A viral peptidyl-tRNA hydrolase poses a mixed chemical problem at this site: exposed hydrophobic and aromatic side chains lie among acids, amides and open backbone. A binder has to cover the greasy parts while finding partners for the polar groups it buries. All structures and binding effects here are computed, and experiments might show something different.

The target sequence: MGERTLPERTGTTKEELERMASQIKSNPEEIIGKAYILLRKDLEMPEGKLAAQAGHAMDLLWDYMRTDASDEEIEEFDKWHDSGRRKIILRLKDESDMIKINNKLIEEGFKPHLIYDYGINFFDGLTFTGLVLLSTKEVKTLKRVRVY

The starting minibinder: DLVRAVREYALSQPGAKRYGNQIQMSIPPPGEPDPPFQLIIQVYKNSLSGNARVIVNVYDKRKEKSKIYLLEVSSREEAERRFQEIVAEVRSQ

The predicted pose of the binder on its target:
């Protein structure tokens, strides 16, 4: 295993970065919120495609925060973002499960975002692959949803 | 802008409500118990063309399956026409 080269423009030492990371871990109450990324297991996405969907989920969330989010949503986002940007990848059984969970999240008062893919290379056409939700509050709908 | 205009049209539909970036409605509209179709509409800007990209998920509750439509439109008028074609197709089922 070779030595990892840090970017030339990094003005922060490795020691400083390690100290910052340690402070976050030693203060668990400072980790605020989660980005919940729910992806359909039935699609049997290969690793690269699955990773791309999680990335797309974050793009949708950030786009929402820059365009449509309320001040309260932005404050919630900032707390999550500045406390470690914790992400949890959960599974959806299939399309019906995705719609059911989406509807239950809305009924609980959340605003999930459906994730779509054009389906050019892997899927047979336009496909909703999952959903993403940011929350600093307990999400009762998701308590029993399995990790992907 | 065009994305806002298309969203306003979608929200003008009977019983339509907005939840973040989702606009939802049923077919038939509310006033009947347990409508068989749920539509979920998400609208985005195509920054390369300036068009609006409208994604309509038509979920059939009885079949537990969706049919998904992608509309690339250059005007609210075009979005209205194409959306009503989807509604008519769904109602004919």
């Amino acid at each position: 295993m070779g030595e990892r080269t840090l970017p030339e423009r990094t003005g922060t030492t490795k020691e400083e970065l390690e100290r910052m990371a340690s402070q976050i871990k030693s203060n668990p109450e400072e980790i605020i919120g989660k980005a919940y990324i729910l992806l359909r297991k039935d699609l049997e996405m290969p690793e690269g495609k699955l990773a791309a969907q999680a990335g797309h989920a974050m793009d949708l969330l950030w786009d929402y925060m820059r365009t449509d989010a309320s001040d309260e949503e932005i404050e919630e986002f900032d707390k999550w973002h500045d406390s470690g940007r914790r992400k949890i990848i959960l599974r959806l059984k299939d399309e019906s499960d995705m719609i059911k969970i989406n509807n239950k999240l809305i009924e609980e008062g959340f605003k999930p975002h459906l994730i779509y893919d054009y389906g050019i290379n892997f899927f047979d056409g336009l496909t909703f692959t999952g959903l993403v939700l940011l929350s600093t509050k307990e999400v009762k709908t998701l308590k029993r949803v399995r990790v992907y | 802008d065009l994305v806002r205009a298309v969203r306003e049209y979608a929200l003008s539909q009977p019983g339509a409500k907005r939840y973040g970036n989702q606009i939802q409605m049923s077919i038939p509209p509310p006033g009947e118990p347990d409508p068989p179709f749920q539509l979920i509409i998400q609208v985005y800007k195509n920054s390369l063309s300036g068009n609006a990209r409208v994604i309509v998920n038509v979920y059939d509750k009885r079949k537990e399956k969706s049919k998904i439509y992608l509309l690339e439109v250059s005007s609210r008028e075009e979005a209205e026409r194409r959306f009503q074609e989807i509604v008519a197709e769904v109602r004919s089922q």

The binder presents a β-sheet. Its I40, Y44, I55, N57 and I68 cover a patch formed by target L60, L114, Y116, L126 and F128. Its Y19, Q22, Q38 and Y59 meet the target helix running from E95 to I106, while its R7 and R18 form salt bridges with target D68. Every substitution is in the binder, and each mutant is compared with the baseline, the best design so far.

How does Y19->V + G20->I + N21->L affect affinity for the target?

Prediction: Affinity falls sharply, and no reliable complex emerges. In the baseline, Y19 rests on target I106 and N21 hydrogen-bonds to target H113. Leucine cannot make that side-chain bond, and replacing glycine may strain the loop, but the three effects cannot be separated.

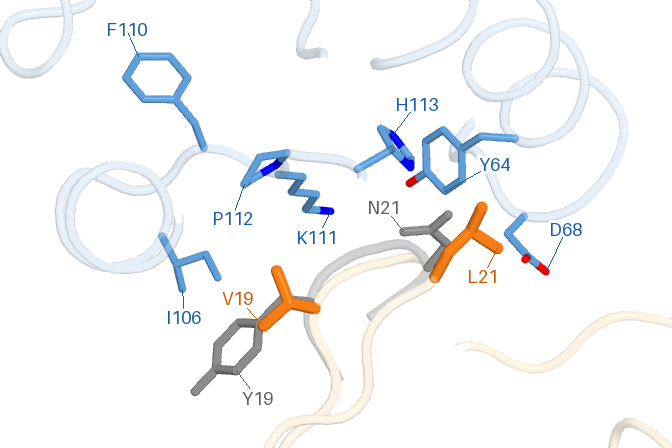
N21->L and Y19->V near target I106 and H113, with old side chains gray, new ones orange and target residues blue. In every panel, a dashed line is a polar contact in that particular model; some don't hold up in repeat predictions, and the text doesn't count them.

A colleague thinks Y19->F + I40->P + R53->G + Y59->N binds more poorly than the baseline. Is that true?

Prediction: Yes, far more poorly, with no dependable docking. The original residues contact target I106, L114, Y118 and I99, respectively. Proline and glycine both tend to destabilize strands, so the sheet itself may suffer.

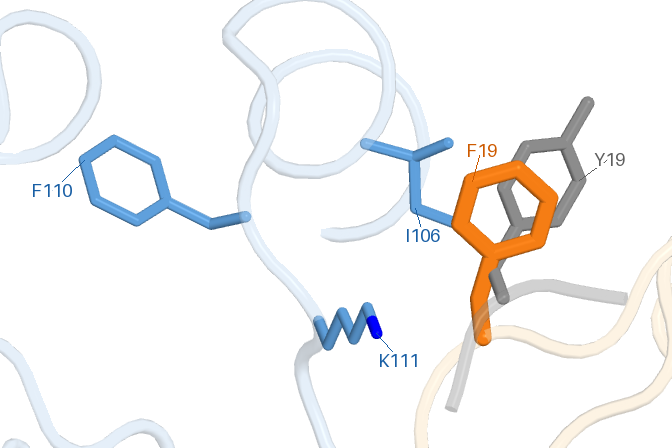
Y19->F beside target I106, F110 and K111.

Would Q42->H + R53->L + I55->V + E64->N be a step backward?

Prediction: Yes, binding worsens. H42 lies against target L114 and F128 but gives up glutamine's hydrogen bond to the L114 backbone. L53 loses the bond to target Y118, and V55 shifts from target Y116 toward L126. N64 bonds to target S96 as binder Y59 stops doing so. Lost polar contacts may outweigh the gains.

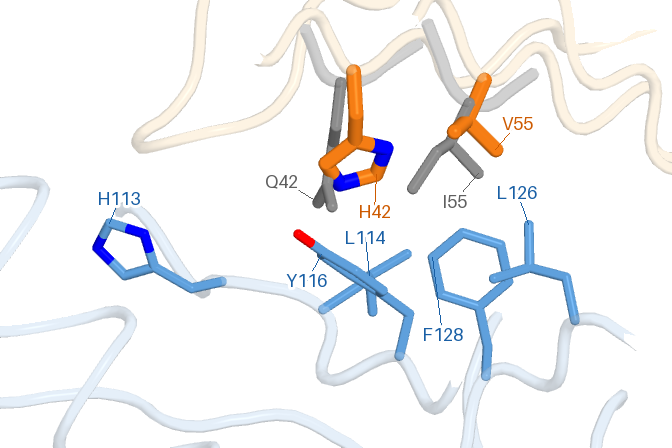
Q42->H and I55->V with target L114, Y116, L126 and F128.

What does Q24->Y do to binding?

Prediction: Decline. Glutamine only grazes the target helix, whereas tyrosine hydrogen-bonds to target N102 and packs against I106. These contacts look favorable and do not explain the loss.

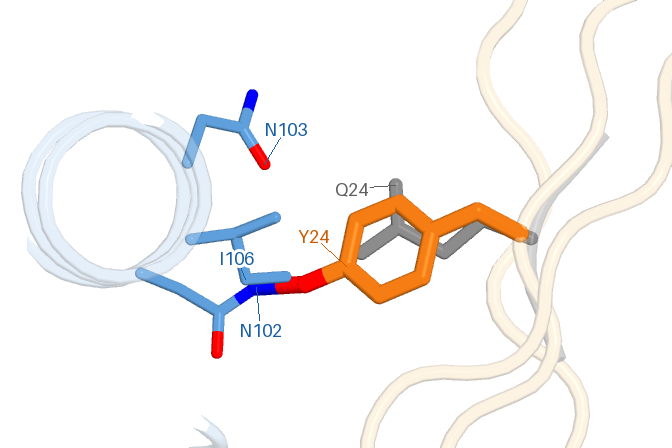
Q24->Y facing target N102, N103 and I106.

Might Y44->K be expected to bind more poorly?

Prediction: No, it should bind better, and it becomes the baseline. Tyrosine lies against target L60 and Y116, while lysine only brushes Y116. Binder I55 now also reaches target L126. Perhaps removing the ring lets the sheet settle more comfortably, although the contacts alone leave the gain unclear.

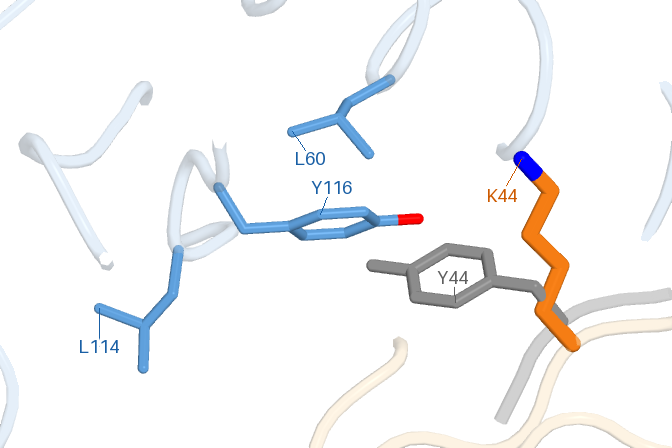
Y44->K with target L60, L114 and Y116.

What effect does K67->E have on affinity?

Prediction: None discernible, so K67 stays. Neither side chain keeps contact with the target, which probably makes the charge reversal harmless. A new hydrogen bond from binder K44 to target Y116 brings no evident benefit.

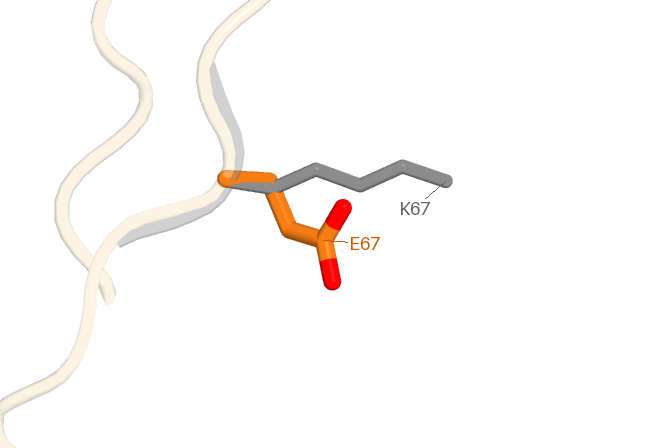
K67->E, with no target residue close enough to draw.

Is a colleague justified in suspecting that Q24->L + Q38->N + I55->A + N57->F weakens binding?

Prediction: Yes, greatly. L24 reaches target I106, and F57 spreads over target E95, I99 and F128. However, the shorter N38 loses the hydrogen bond to target N103, and A55 all but abandons target Y116, L126 and F128. Added bulk nearby apparently cannot compensate for uncovering this patch.

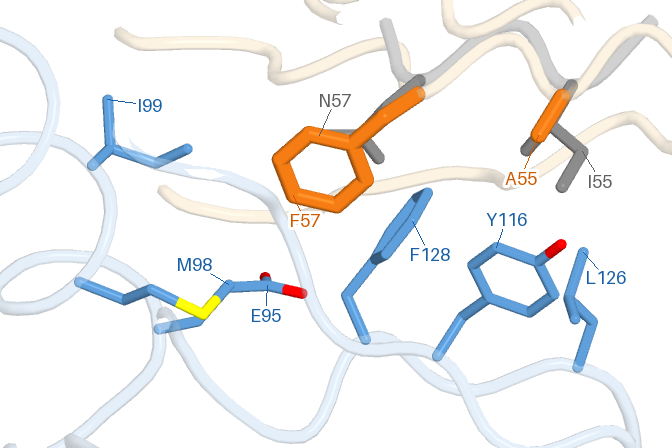
N57->F and I55->A with target E95, I99, Y116, L126 and F128.

Would Y19->F + N21->G + Q42->N + Y59->R set the binder back?

Prediction: Yes, severely, leaving no trustworthy bound arrangement. Glycine removes the side chain that holds target H113, and arginine puts a charge where a ring covered target I99. Either could be costly, but neither is tested alone.

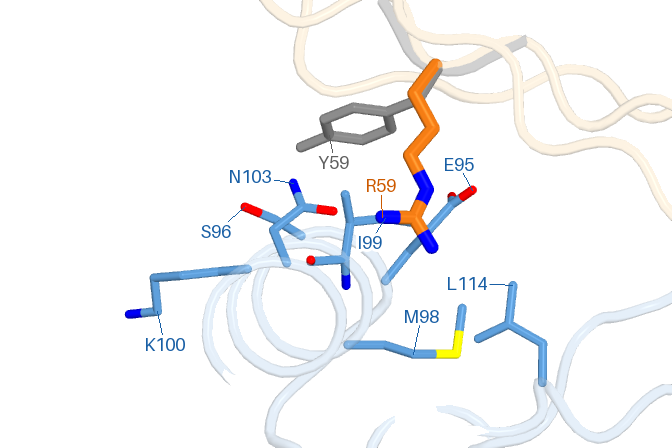
Y59->R, laid onto the earlier design's pose, near target E95, S96, I99 and K100.

Which verdict describes binding after Q42->V + E64->T + S66->K?

Prediction: Decline, and a steep one. V42 makes as little contact as glutamine does in the baseline, and T64 loses touch with target S96. K66 replaces serine's hydrogen bonds to target E95 with a salt bridge, but also approaches the positive target R40. That repulsion may undercut the new pairing.

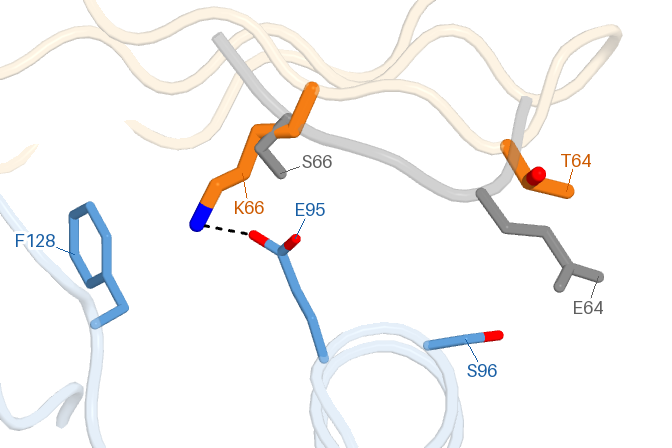
S66->K and E64->T with target E95, S96 and F128.

Should poorer binding be expected from K44->Y + I55->M + Y59->S + L70->V?

Prediction: Yes, much poorer. Y44 returns to target L60 and Y116, reversing a favorable change. M55 keeps isoleucine's partners and V70 gains target L126, but S59 loses the bond to target S96 and scarcely reaches I99. Both the restored ring at 44 and the missing ring at 59 are plausible causes.

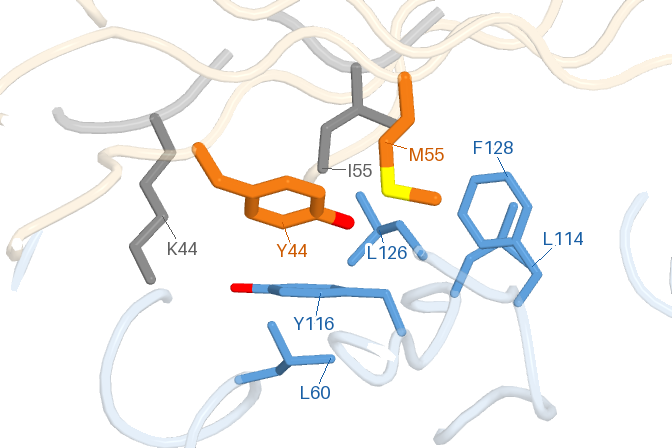
I55->M and K44->Y with target L60, Y116, L126 and F128.

How does affinity respond to R4->K + N57->L + Y59->W?

Prediction: It increases, and all three substitutions enter the baseline. L57 adds target I99 to asparagine's contact with F128. W59 gives up tyrosine's hydrogen bond but lies across target E95, S96 and I99, while binder E64 takes over the bond to S96. Position 4 stays clear of the target, so better hydrophobic coverage by 57 and 59 together is the likeliest explanation.

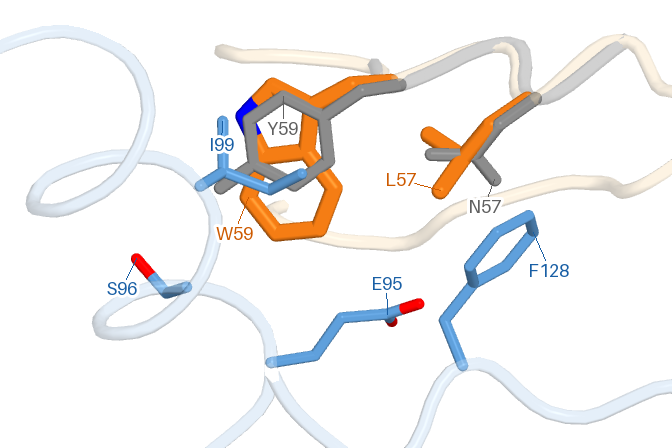
Y59->W and N57->L with target E95, S96, I99 and F128.

My colleague believes Y19->F binds more poorly than the baseline. Do you agree?

Prediction: No, binding is comparable, and Y19 is retained. Both rings rest on target I106, so the hydroxyl seems dispensable. This suggests that the earlier mutants containing F19 suffered from their other substitutions.

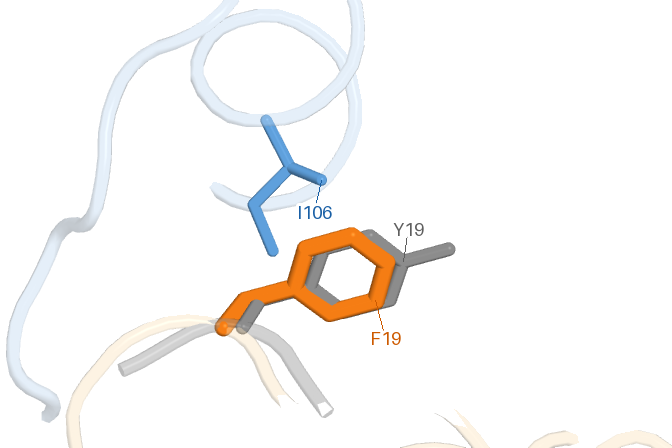
Y19->F against target I106.

Would Q42->L be a step backward?

Prediction: No, more like standing still, and Q42 remains. Leucine turns glancing contacts with target L114, Y116 and F128 into firm packing. Meanwhile, binder N21 exchanges its bond to the target H113 side chain for backbone bonds. Closer packing here brings no clear advantage.

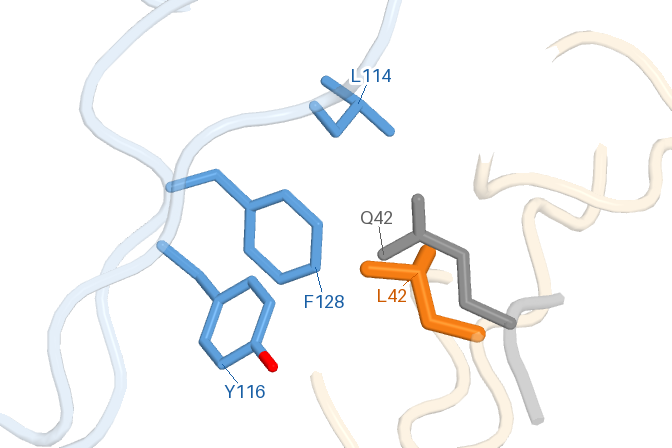
Q42->L among target L114, Y116 and F128.

What follows for binding from R18->Y + G20->Y + N21->Q + Q38->T?

Prediction: Decline, by a wide margin. Y18 forfeits the salt bridge to target D68, and T38 the hydrogen bond to target N103. Y20 leans on target K111, while Q21 bonds to target D68 instead of H113. The new contacts seem to be poor replacements for the polar anchors.

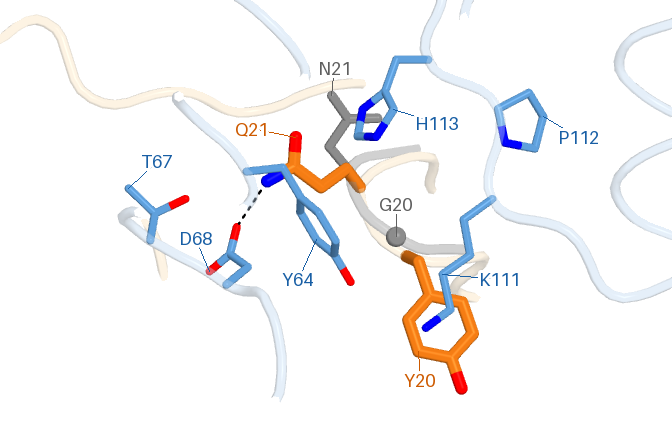
N21->Q and G20->Y with target Y64, D68, K111 and H113.

Might R7->Q + N21->T + E64->D bind more poorly?

Prediction: No, binding should be similar, and the baseline stands. Q7 drops a salt bridge to target D68, though binder R18 remains. T21 preserves the hydrogen bond to target H113 and adds packing on Y64. D64 keeps the bond to target S96 and pairs with K100. Gains may offset the loss.

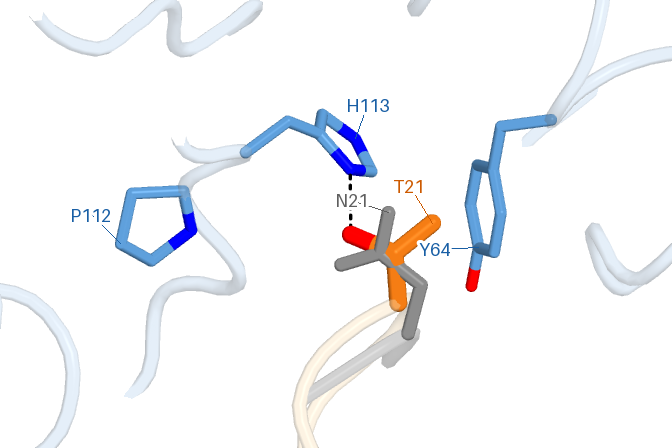
N21->T beside target Y64, P112 and H113.

What happens to affinity with E32->L + I55->V + E64->K + I68->V?

Prediction: Nothing discernible, so none is adopted. Both valines keep their contacts, V55 with target Y116 and F128, and V68 with target L126 and F128. Slightly smaller branched side chains appear sufficient. Position 32 stays away from the target, and K64 loses the bond to target S96 at no evident net cost.

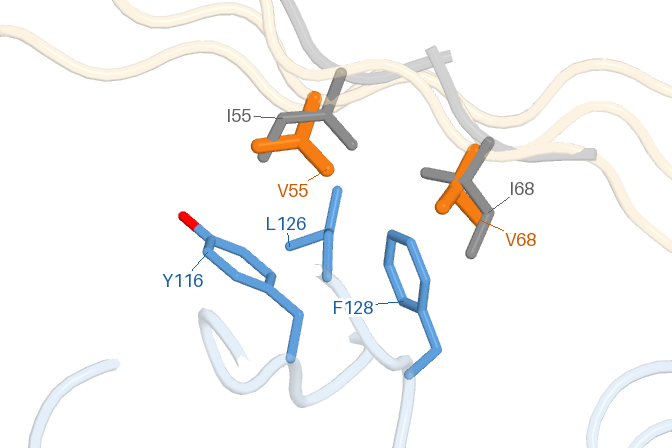
I55->V and I68->V over target Y116, L126 and F128.

A colleague expects weaker binding from Q24->R + I55->V + L57->M. Is that borne out?

Prediction: Yes, binding weakens. R24 bonds to target N103 and lies on I106, V55 adds target L126, and M57 adds target E95. The contacts offer no explanation. Since V55 was tolerated in another combination, suspicion falls on R24 or M57.

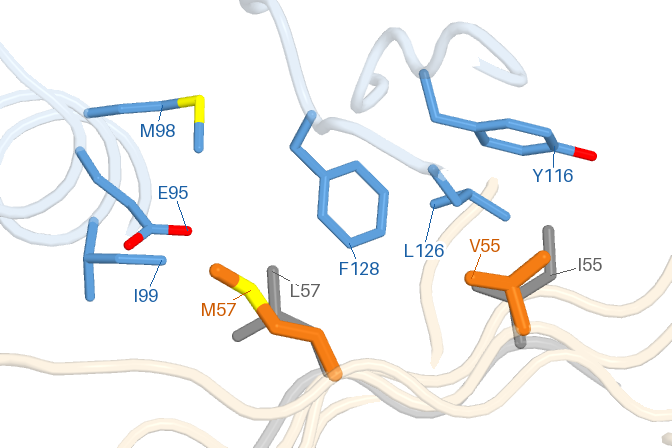
L57->M and I55->V with target E95, I99, L126 and F128.

Would P36->V + I40->L + R53->D + I68->K be a step backward?

Prediction: No, a step forward, and all four are kept. Position 36 makes no lasting target contact, L40 still covers target L114, and D53 hydrogen-bonds to target Y118 as arginine did. K68 keeps the packing on target L126 and F128 and adds a salt bridge to E95. Lysine's hydrocarbon stem and charged tip suit this boundary between greasy and acidic surface, though its contribution is not isolated.

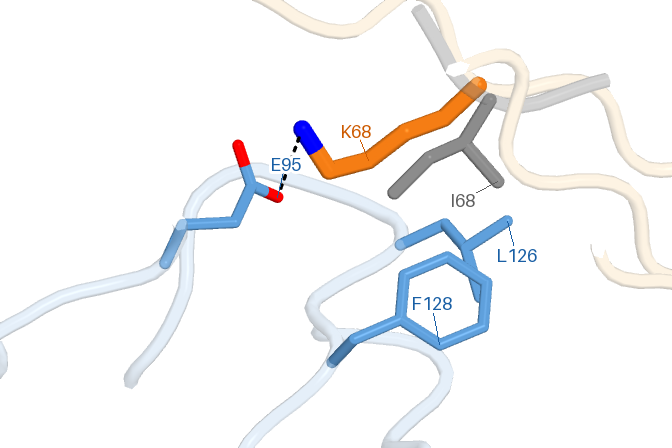
I68->K with target E95, L126 and F128.

This last mutant is the best overall and is predicted to bind far better than the starting design, with a confidently modelled interface. It carries R4->K + P36->V + I40->L + Y44->K + R53->D + N57->L + Y59->W + I68->K.

Its sequence: DLVKAVREYALSQPGAKRYGNQIQMSIPPPGEPDPVFQLLIQVKKNSLSGNADVIVLVWDKRKEKSKKYLLEVSSREEAERRFQEIVAEVRSQ

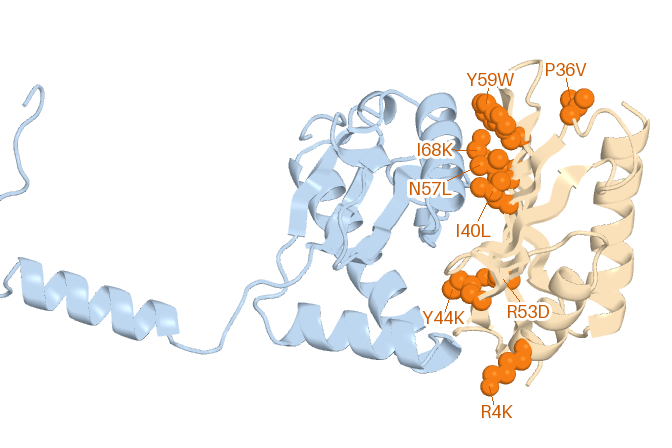
The final complex, with the target pale blue, the binder pale orange and side chains that differ from the start as orange spheres.

The predictions favor a hydrophobic center with well-placed polar groups around it. Target L114, Y116, L126, F128 and I99 are best covered by aliphatic side chains at binder positions 40, 55 and 57, with a large aromatic at 59. Position 19 accepts either tyrosine or phenylalanine against target I106, and lysine is preferred to tyrosine at 44.

Around the rim, the favored designs keep R18 for target D68, a small hydrogen-bonding residue at 21 for target H113, and glutamines at 22 and 38 for target N102 and N103. A polar group at 53 meets target Y118, and S66 and K68 meet target E95. Positions 64 and 67 appear tolerant.

The predictions argue against replacing Q24 with a bulkier residue and, less certainly because these changes came in groups, against proline or glycine in the contacting strands, shortening 38, very small residues at 55 or 59, and a positive charge at 66 near target R40. Extra contacts alone are no guarantee of better predicted binding.